Minibinder design against a DUF1877 family protein from Bacillales

The starting design was a helical minibinder of 63 residues, modelled with its first and fifth helices resting against the target, a DUF1877 family protein from Bacillales. Nothing here was measured experimentally; all structures and binding effects are computational predictions.

Target sequence: MGMIGYLQQLPMTQLNSLIARVDELGGVIIHEPFEEEVLDIDKAWHGIHFLLNGSSFGRKEPYENVILGGTPIGADEGYGPARYLTAEQVNDVSAALAQLSSDELESRFDPAGLSAESVYPSNSDWNDEDDKEYVLSYYTAVADYYRSAASKGYGMLLYLL

Starting binder sequence: MNFWEKLLKQLTEEERKNVLKEVFPDAKELVEGLTPEEGGELLENSDREAEKKFFRLFWETIQ

Predicted complex (target, then binder):
């Protein structure tokens, strides 16, 4: 058990509808029918955020929005409310991620840094090659998911359960 | 240092006390006196509902 990260791309028409209807839905929006598959990134969310932003809760626009950014929507559905990104924000994220080579991101995987920043989960051994591959493979899934969303002019929902 | 202690260290002393009192309302006097290290250990050993409430309040506070 642990804090699990989720990304859900959706058309802006649906996102705007959810924003307008969130109180009517009792504040719970993540169980709505979505056409696109949700991306489950397991516990990798914090490692990805660290690699992109340079620290546990760093904020480097637009990288701050990839995992932990966005605008709150609805009630606390787990570890805080879901947060949304507009299509413009998704485009900015996708463009920025496209500029990062896999070699550059891998070079940022600094086990001492991850440990010093207490990157979730607390019991990880960041010197373990399997934990490194785990974070990097999920990053690739995240980048692909943002590219897909951007290509369709979609927004994004981000949440931790 | 565990993940929760790291979060507590992002907060001012007043913010930390207020957040912990809200998460553990039946133990306000106890949690008000905790260091970030002690609070982190408390949260590490707390149930999922306490963890969820803490993380929401933390994020609202640093926004």
């Amino acid at each position: 058990m642990g804090m699990i990260g989720y990304l859900q791309q959706l058309p802006m028409t649906q996102l705007n509808s959810l924003i307008a209807r969130v109180d009517e839905l009792g504040g719970v929006i993540i169980h709505e029918p979505f056409e696109e598959e949700v991306l489950d990134i397991d516990k990798a969310w914090h490692g990805i955020h660290f690699l992109l932003n340079g620290s546990s809760f760093g904020r480097k626009e637009p990288y701050e929005n990839v995992i932990l950014g966005g605008t709150p929507i609805g009630a606390d559905e787990g570890y805080g409310p879901a947060r949304y990104l507009t299509a413009e924000q998704v485009n900015d994220v996708s463009a920025a991620l496209a500029q990062l080579s896999s070699d550059e991101l891998e070079s940022r995987f600094d086990p001492a840094g991850l440990s010093a920043e207490s990157v979730y989960p607390s019991n990880s051994d960041w010197n373990d090659e399997d934990d490194k591959e785990y974070v990097l493979s999920y990053y690739t899934a995240v980048a692909d998911y943002y590219r897909s969303a951007a290509s369709k002019g979609y927004g994004m929902l981000l949440y931790l359960l | 240092m565990n993940f929760w202690e790291k979060l507590l260290k992002q907060l001012t002393e007043e913010e930390r006390k207020n957040v912990l009192k809200e998460v553990f309302p039946d133990a306000k006097e106890l949690v008000e006196g905790l260091t970030p290290e002690e609070g982190g250990e408390l949260l590490e050993n707390s149930d999922r509902e306490a963890e969820k409430k803490f993380f929401r309040l933390f994020w609202e506070t640093i926004q």

On binder helix 1, F3 sat among target M3, W45, H46, F57 and Y120, with its backbone hydrogen-bonded to target S122. Binder W4 leaned on target M3, and binder L7 on target F57. Binder K6 lay against target E117 and S118, forming a salt bridge with the glutamate.

On helix 5, binder F55 met target M3, Y79 and L160, while binder F58 and W59 both reached target F57. Binder E51, K52 and R56 faced the target loop running from D76 to G80, and binder R48 hydrogen-bonded to the backbone of target L161. This design was the first baseline, and each candidate was built on, and compared with, the baseline at the time.

1. With M1F in place, the binder was predicted to bind about as well as the baseline. Binder M1, just ahead of helix 1, had made a backbone hydrogen bond to target S118, whereas the phenylalanine only grazed target A116 and S118. The larger side chain appeared to add little, and the edit was not kept.

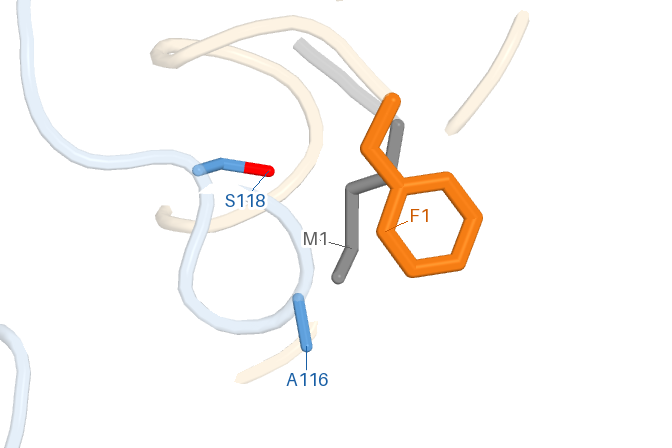
M1F beside target A116 and S118, with the old side chain in gray, the new one in orange and target residues in blue. Each close-up shows one of several predicted models, with close polar atoms joined by dashes; the text follows the consensus of the predictions, so the two can differ.

2. F55P gave weaker predicted binding than the baseline. Binder F55 had rested on target M3, Y79 and L160, and the proline variant could not be placed reliably on the target. Proline removes the aromatic ring and also interrupts helical hydrogen bonding, so either lost packing or a distorted helix 5 could have been responsible. F55 stayed.

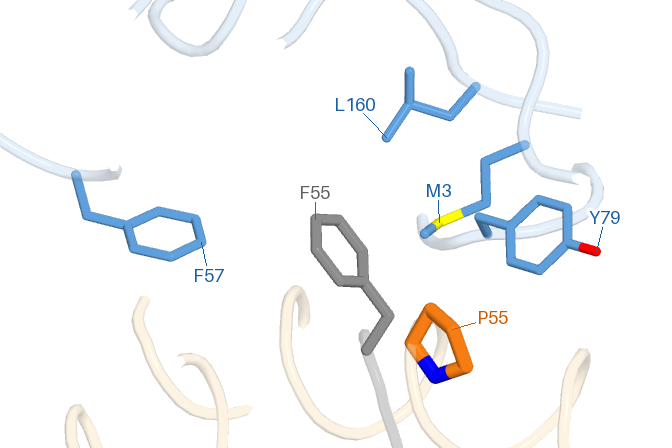
F55P with target M3, F57, Y79 and L160.

3. Introducing E13D and R48K left the predicted affinity about the same. Binder position 13, on helix 2, had no persistent contact with the target as either acid. At position 48, the arginine's hydrogen bond to the backbone of target L161 gave way to a glancing contact between lysine and target Y79. That bond therefore seemed dispensable. Neither edit was carried forward.

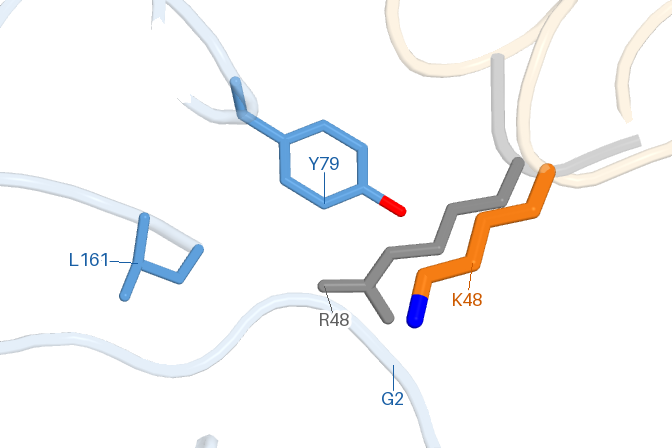
R48K near target G2, Y79 and L161.

4. With K52M and F55E in place, the binder was expected to bind less well. Binder K52 had lain along target G78 and Y79, and F55 had covered the neighbouring hydrophobic patch. The variant had no dependable bound structure. Putting a carboxylate against that patch would plausibly be costly, but this could not be separated from the loss of the lysine. Both edits were dropped.

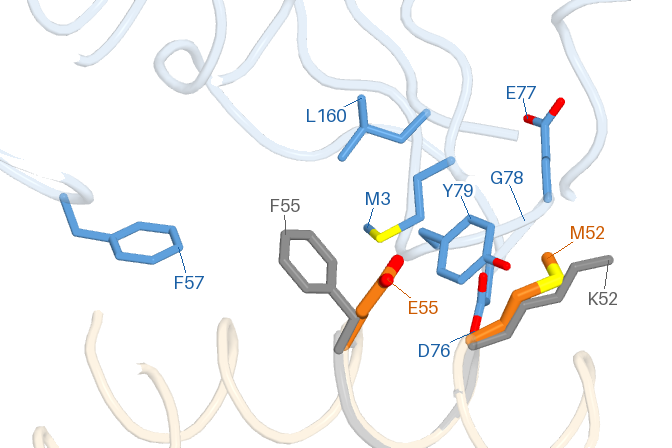
F55E and K52M laid onto the earlier design's pose, with target M3, F57, D76 to Y79 and L160.

5. The candidate carrying K52S and W59L was predicted to bind about as strongly as the baseline. The serine stayed against target Y79 and hydrogen-bonded to the backbone of target G78. The leucine only brushed target F57, where tryptophan had covered both F57 and L68. Elsewhere, binder F55 gained contact with target F57, and binder F3 lost its backbone bond to target S122. Gains and losses may have cancelled, and the baseline stood.

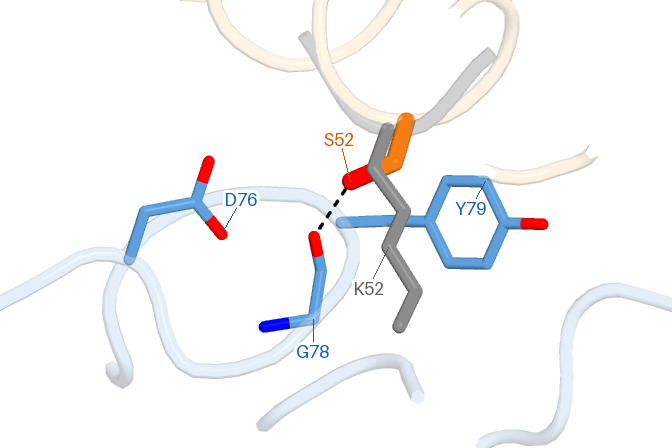
K52S beside target D76, G78 and Y79.

6. Introducing R48A and K52T lowered the predicted affinity. The edits removed the arginine that bonded to the backbone of target L161 and the lysine that lay on target G78 and Y79. No trustworthy placement emerged, so there were no new contacts to explain the result. Threonine is a relatively poor helix former, which may have contributed, but neither edit was isolated and neither was kept.

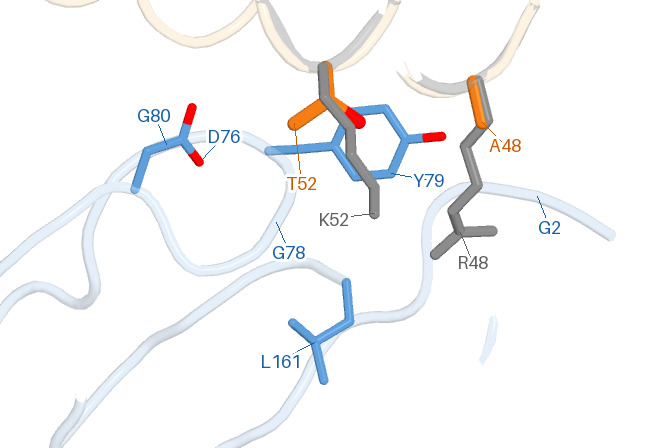
K52T and R48A laid onto the earlier design's pose, with target G2, D76, G78, Y79, G80 and L161.

7. With L7I and R56S in place, the binder was predicted to bind far better. Isoleucine at position 7 contacted target F57, as leucine had. At position 56, arginine had lain against target D76 and G80 and formed a salt bridge with D76. Serine instead hydrogen-bonded to D76 and to the backbone of target G78 and G80. Glycines leave a loop's backbone accessible, so a short hydroxyl side chain plausibly fitted more closely than a long charged one. The gain belonged to the pair, and both edits entered the baseline.

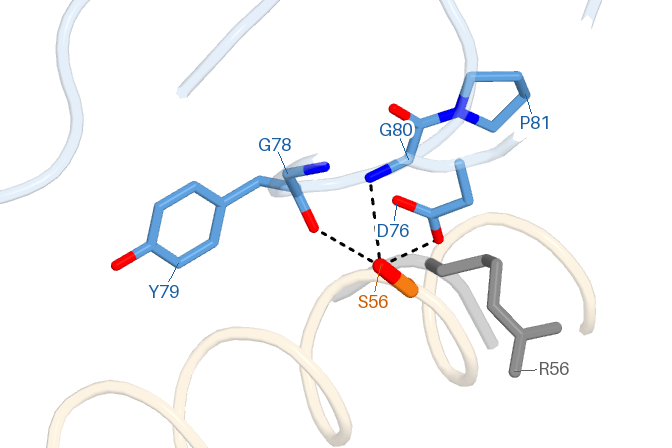
R56S with target D76, G78, Y79, G80 and P81.

8. M1F combined with I7F gave far weaker predicted binding than the new baseline. Binder M1 had bonded through its backbone to target S118, and I7 had sat against target F57; how the variant would sit was uncertain. An aromatic ring at position 7 may have crowded target F57, which already had binder F3 and F58 around it, although the paired edit left that unproven. Both were discarded.

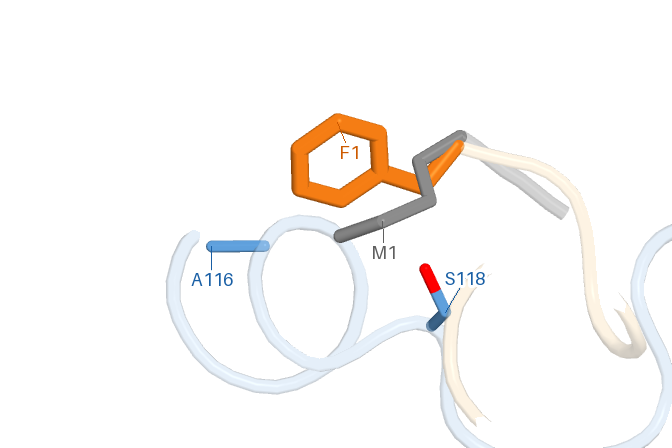
M1F laid onto the earlier design's pose, near target A116 and S118.

9. Introducing F3Y sharply lowered the predicted affinity. Binder F3 had been surrounded by target M3, W45, H46, F57 and Y120, and the tyrosine variant found no convincing position on the target. Since tyrosine adds only a hydroxyl, the result suggested a pocket with little tolerance for extra length or for a buried polar group. F3 was retained.

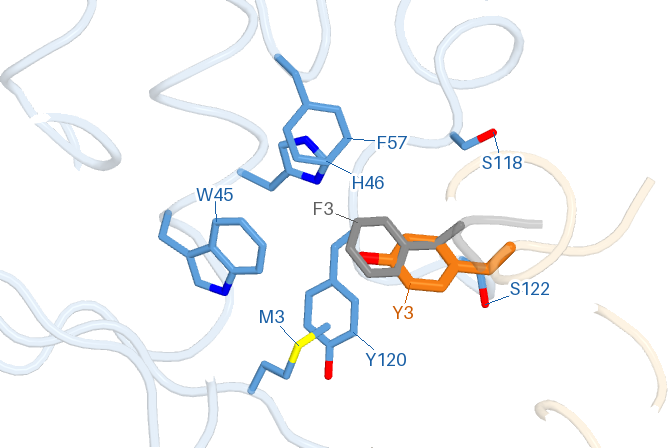
F3Y among target M3, W45, H46, F57, S118, Y120 and S122.

10. With W59M in place, the binder was expected to bind better. The tryptophan on helix 5 had touched target F57 and L68, while methionine kept only L68. Elsewhere, binder K6 reached target S56, binder I62 gained a backbone hydrogen bond to target R59, and binder R48 lost its bond to target L161. A slimmer, more flexible side chain may have let the surrounding residues settle against the target. W59M joined the baseline.

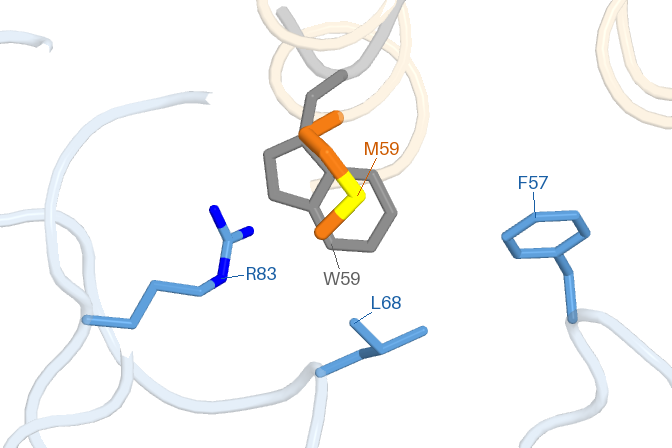
W59M with target F57, L68 and R83.

11. M1F, evaluated alone on this baseline, gave weaker predicted binding. Once more, the backbone hydrogen bond to target S118 was replaced by faint contact with target A116 and S118. This time binder K6 also left target S56, binder Q10 left target F57, and binder M59 shifted from target L68 to F57, where binder I62 joined it. The cost may have come from this wider rearrangement. The edit was not kept.

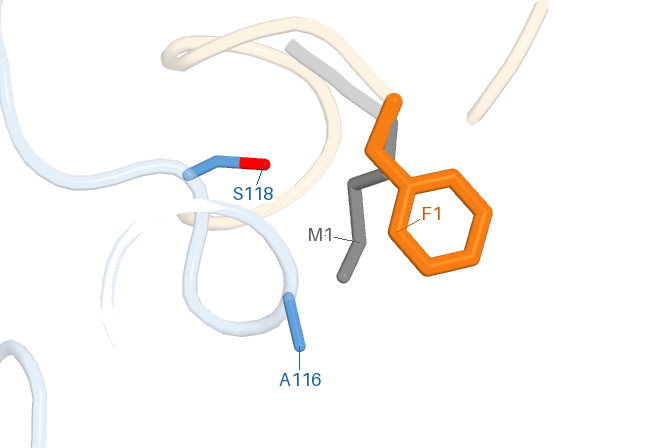
M1F next to target A116 and S118.

12. Introducing K6M raised the predicted affinity. The methionine on helix 1 gave up the salt bridge to target E117, stayed against target S56 and S118, and added target F57. Binder M59 and I62 also gained contact with F57, and binder F55 reached target W45. Meanwhile binder F3 lost target M3, and binder M59 lost target L68. More nonpolar packing around target F57 plausibly outweighed the lost charge pair, and K6M was carried forward.

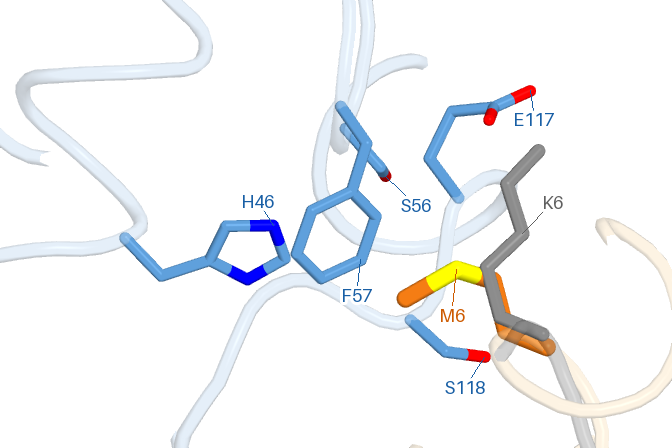
K6M with target H46, S56, F57, E117 and S118.

13. With F3H in place, the binder was predicted to bind far worse. Histidine kept contact with target Y120 and hydrogen-bonded to the backbone of target S118. It lost the phenylalanine's packing against target H46 and F57, along with the backbone bond to target S122. Taken with F3Y, this suggested that the pocket favored a wholly nonpolar ring, and that a new hydrogen bond was poor compensation. F3 stayed.

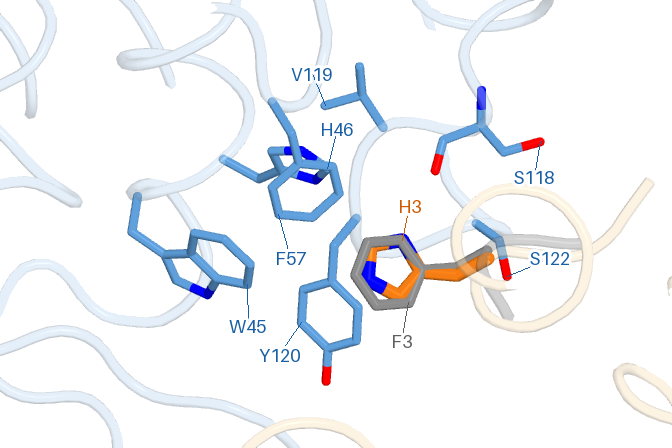
F3H among target W45, H46, F57, S118, V119, Y120 and S122.

14. The R48V candidate was computed to bind about as strongly as the baseline. By this stage binder R48 only skimmed target M1, G2 and Y79, and valine made similarly light contact with Y79. Binder F3 regained target M3. Position 48 appeared to lie at the rim of the interface, where removing the charge cost little. The baseline kept its arginine.

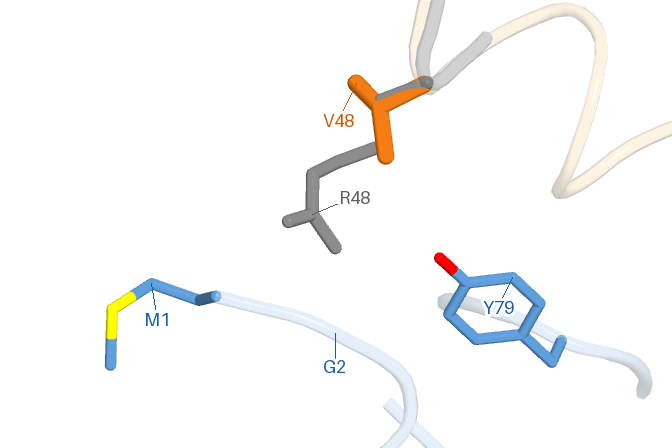
R48V near target M1, G2 and Y79.

15. Introducing M6K and I7V raised the predicted affinity. The restored lysine recovered its salt bridge to target E117, and the smaller valine still reached target F57. Binder F3 regained target M3, and binder S56 recovered a bond to the backbone of target G78 that had lapsed. Binder F55 lost target W45 and F57, and binder M59 also left F57. Both edits entered the baseline. This design differed from candidate 10 only by I7V, which indirectly favored valine over isoleucine alongside K6. It did not establish whether lysine or methionine was the better neighbour for valine.

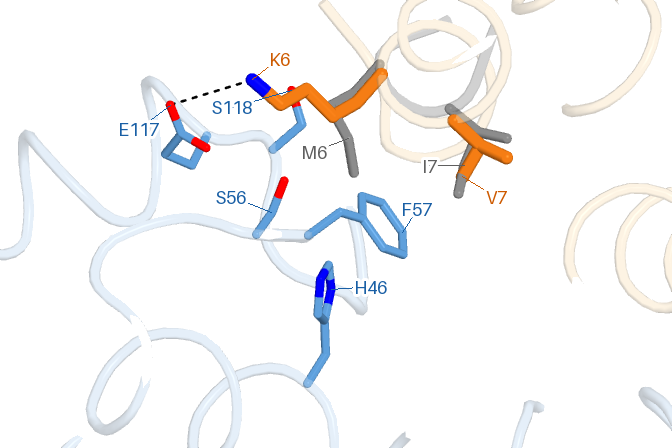
M6K and I7V with target H46, S56, F57, E117 and S118.

16. With M1F placed on the updated baseline, predicted binding was about the same. In place of the backbone bond to target S118, the phenylalanine lay against target S115, S118, S122, N123, S124 and W126, with backbone hydrogen bonding to N123. The contacts did not explain why this broader footprint brought no gain, a reminder that a fuller-looking interface need not be a better one. Binder M1 was retained.

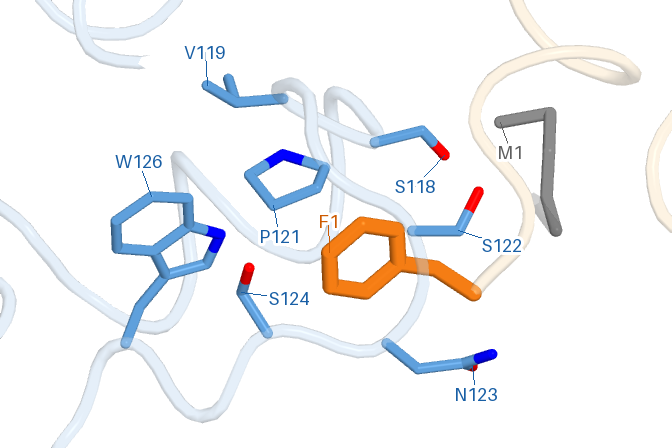
M1F with target S118, V119, P121 to S124 and W126.

17. R48A together with E51K gave predicted binding on a par with the baseline. Binder R48 had been hydrogen-bonded to the backbone of target G2, whereas alanine only grazed target Y79. Position 51 made marginal contact with Y79 in either charge state, and binder E44 picked up a hydrogen bond to target S122. This stretch of helix 5 seemed tolerant of changes in charge. Neither edit was adopted.

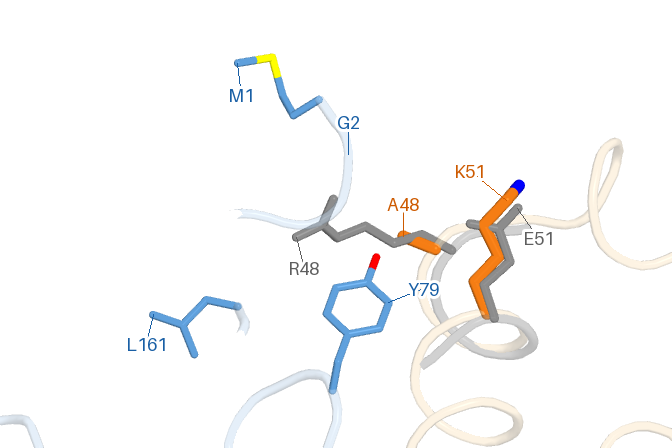
R48A and E51K near target M1, G2, Y79 and L161.

18. Introducing S56I into the binder lowered its predicted affinity. Isoleucine rested against target D76, Y79 and G80, but had no hydroxyl to reproduce the serine's bonds to D76 and the backbone of G78 and G80. Binder E60 also came close to target D76, bringing like charges together. The loop appeared to favor a small hydrogen-bonding partner over hydrophobic bulk, and the serine stayed.

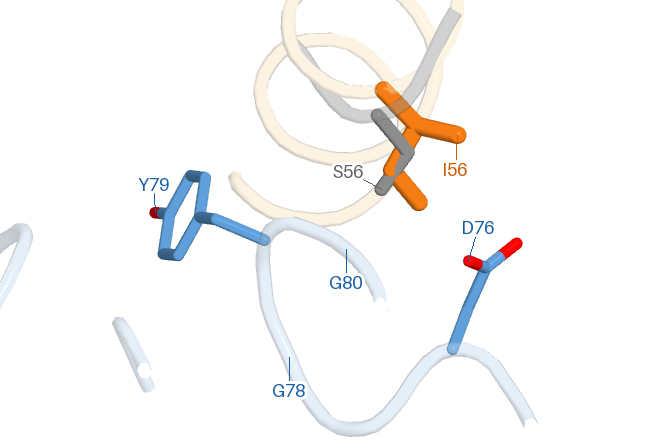
Binder S56I beside target D76, G78, Y79 and G80.

19. With E51P and Q63G in place, the binder was expected to bind worse. Position 51 lightly touched target Y79 before and after. At the binder's C terminus, faint contacts with target P72 and R83 gave way to an equally faint one with target R59. Binder S56 also lost its bond to the backbone of target G78. Proline may have disturbed helix 5, although its effect was not separated from the glycine's. Both edits were dropped.

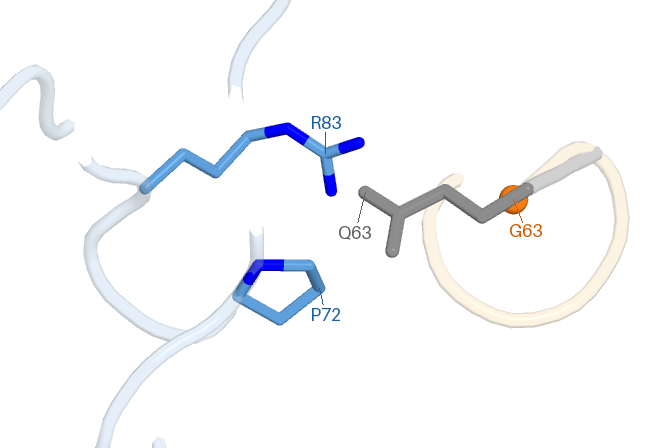
Q63G with target P72 and R83.

The best design overall was candidate 15, which differed from the start by L7V, R56S and W59M. It was predicted to bind far better than the starting design, and its interface was modelled with confidence.

Final binder sequence: MNFWEKVLKQLTEEERKNVLKEVFPDAKELVEGLTPEEGGELLENSDREAEKKFFSLFMETIQ

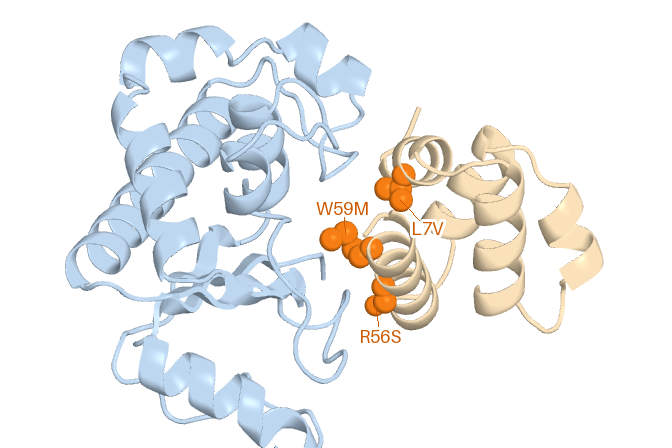
The whole final complex, with the target in pale blue, the binder in pale orange and side chains that differ from the start as orange spheres.

Against this target, the predictions favored a nonpolar core built around binder F3 and F55. F3 filled the pocket lined by target M3, W45, H46, F57 and Y120, while F55 covered target M3, Y79 and L160. Around target F57, which binder V7, Q10 and F58 also contacted, modest aliphatic side chains did well at position 7. Methionine was preferred to tryptophan at binder position 59, even though it held no steady contact in the final model. Binder position 6 could use either lysine, pairing with target E117, or methionine, reaching target F57. Opposite the target loop from D76 to G80, the preferred residue at binder position 56 was serine, small enough to hydrogen-bond to both the aspartate and the backbone.

Binder positions 48 and 51 looked peripheral and accepted several replacements, while phenylalanine at position 1 never helped. The predictions argued against polar rings at position 3, a branched hydrophobic residue at 56, and proline within helix 5. On the weaker evidence of paired edits, they also disfavored an aromatic ring at position 7 and an acid at 55.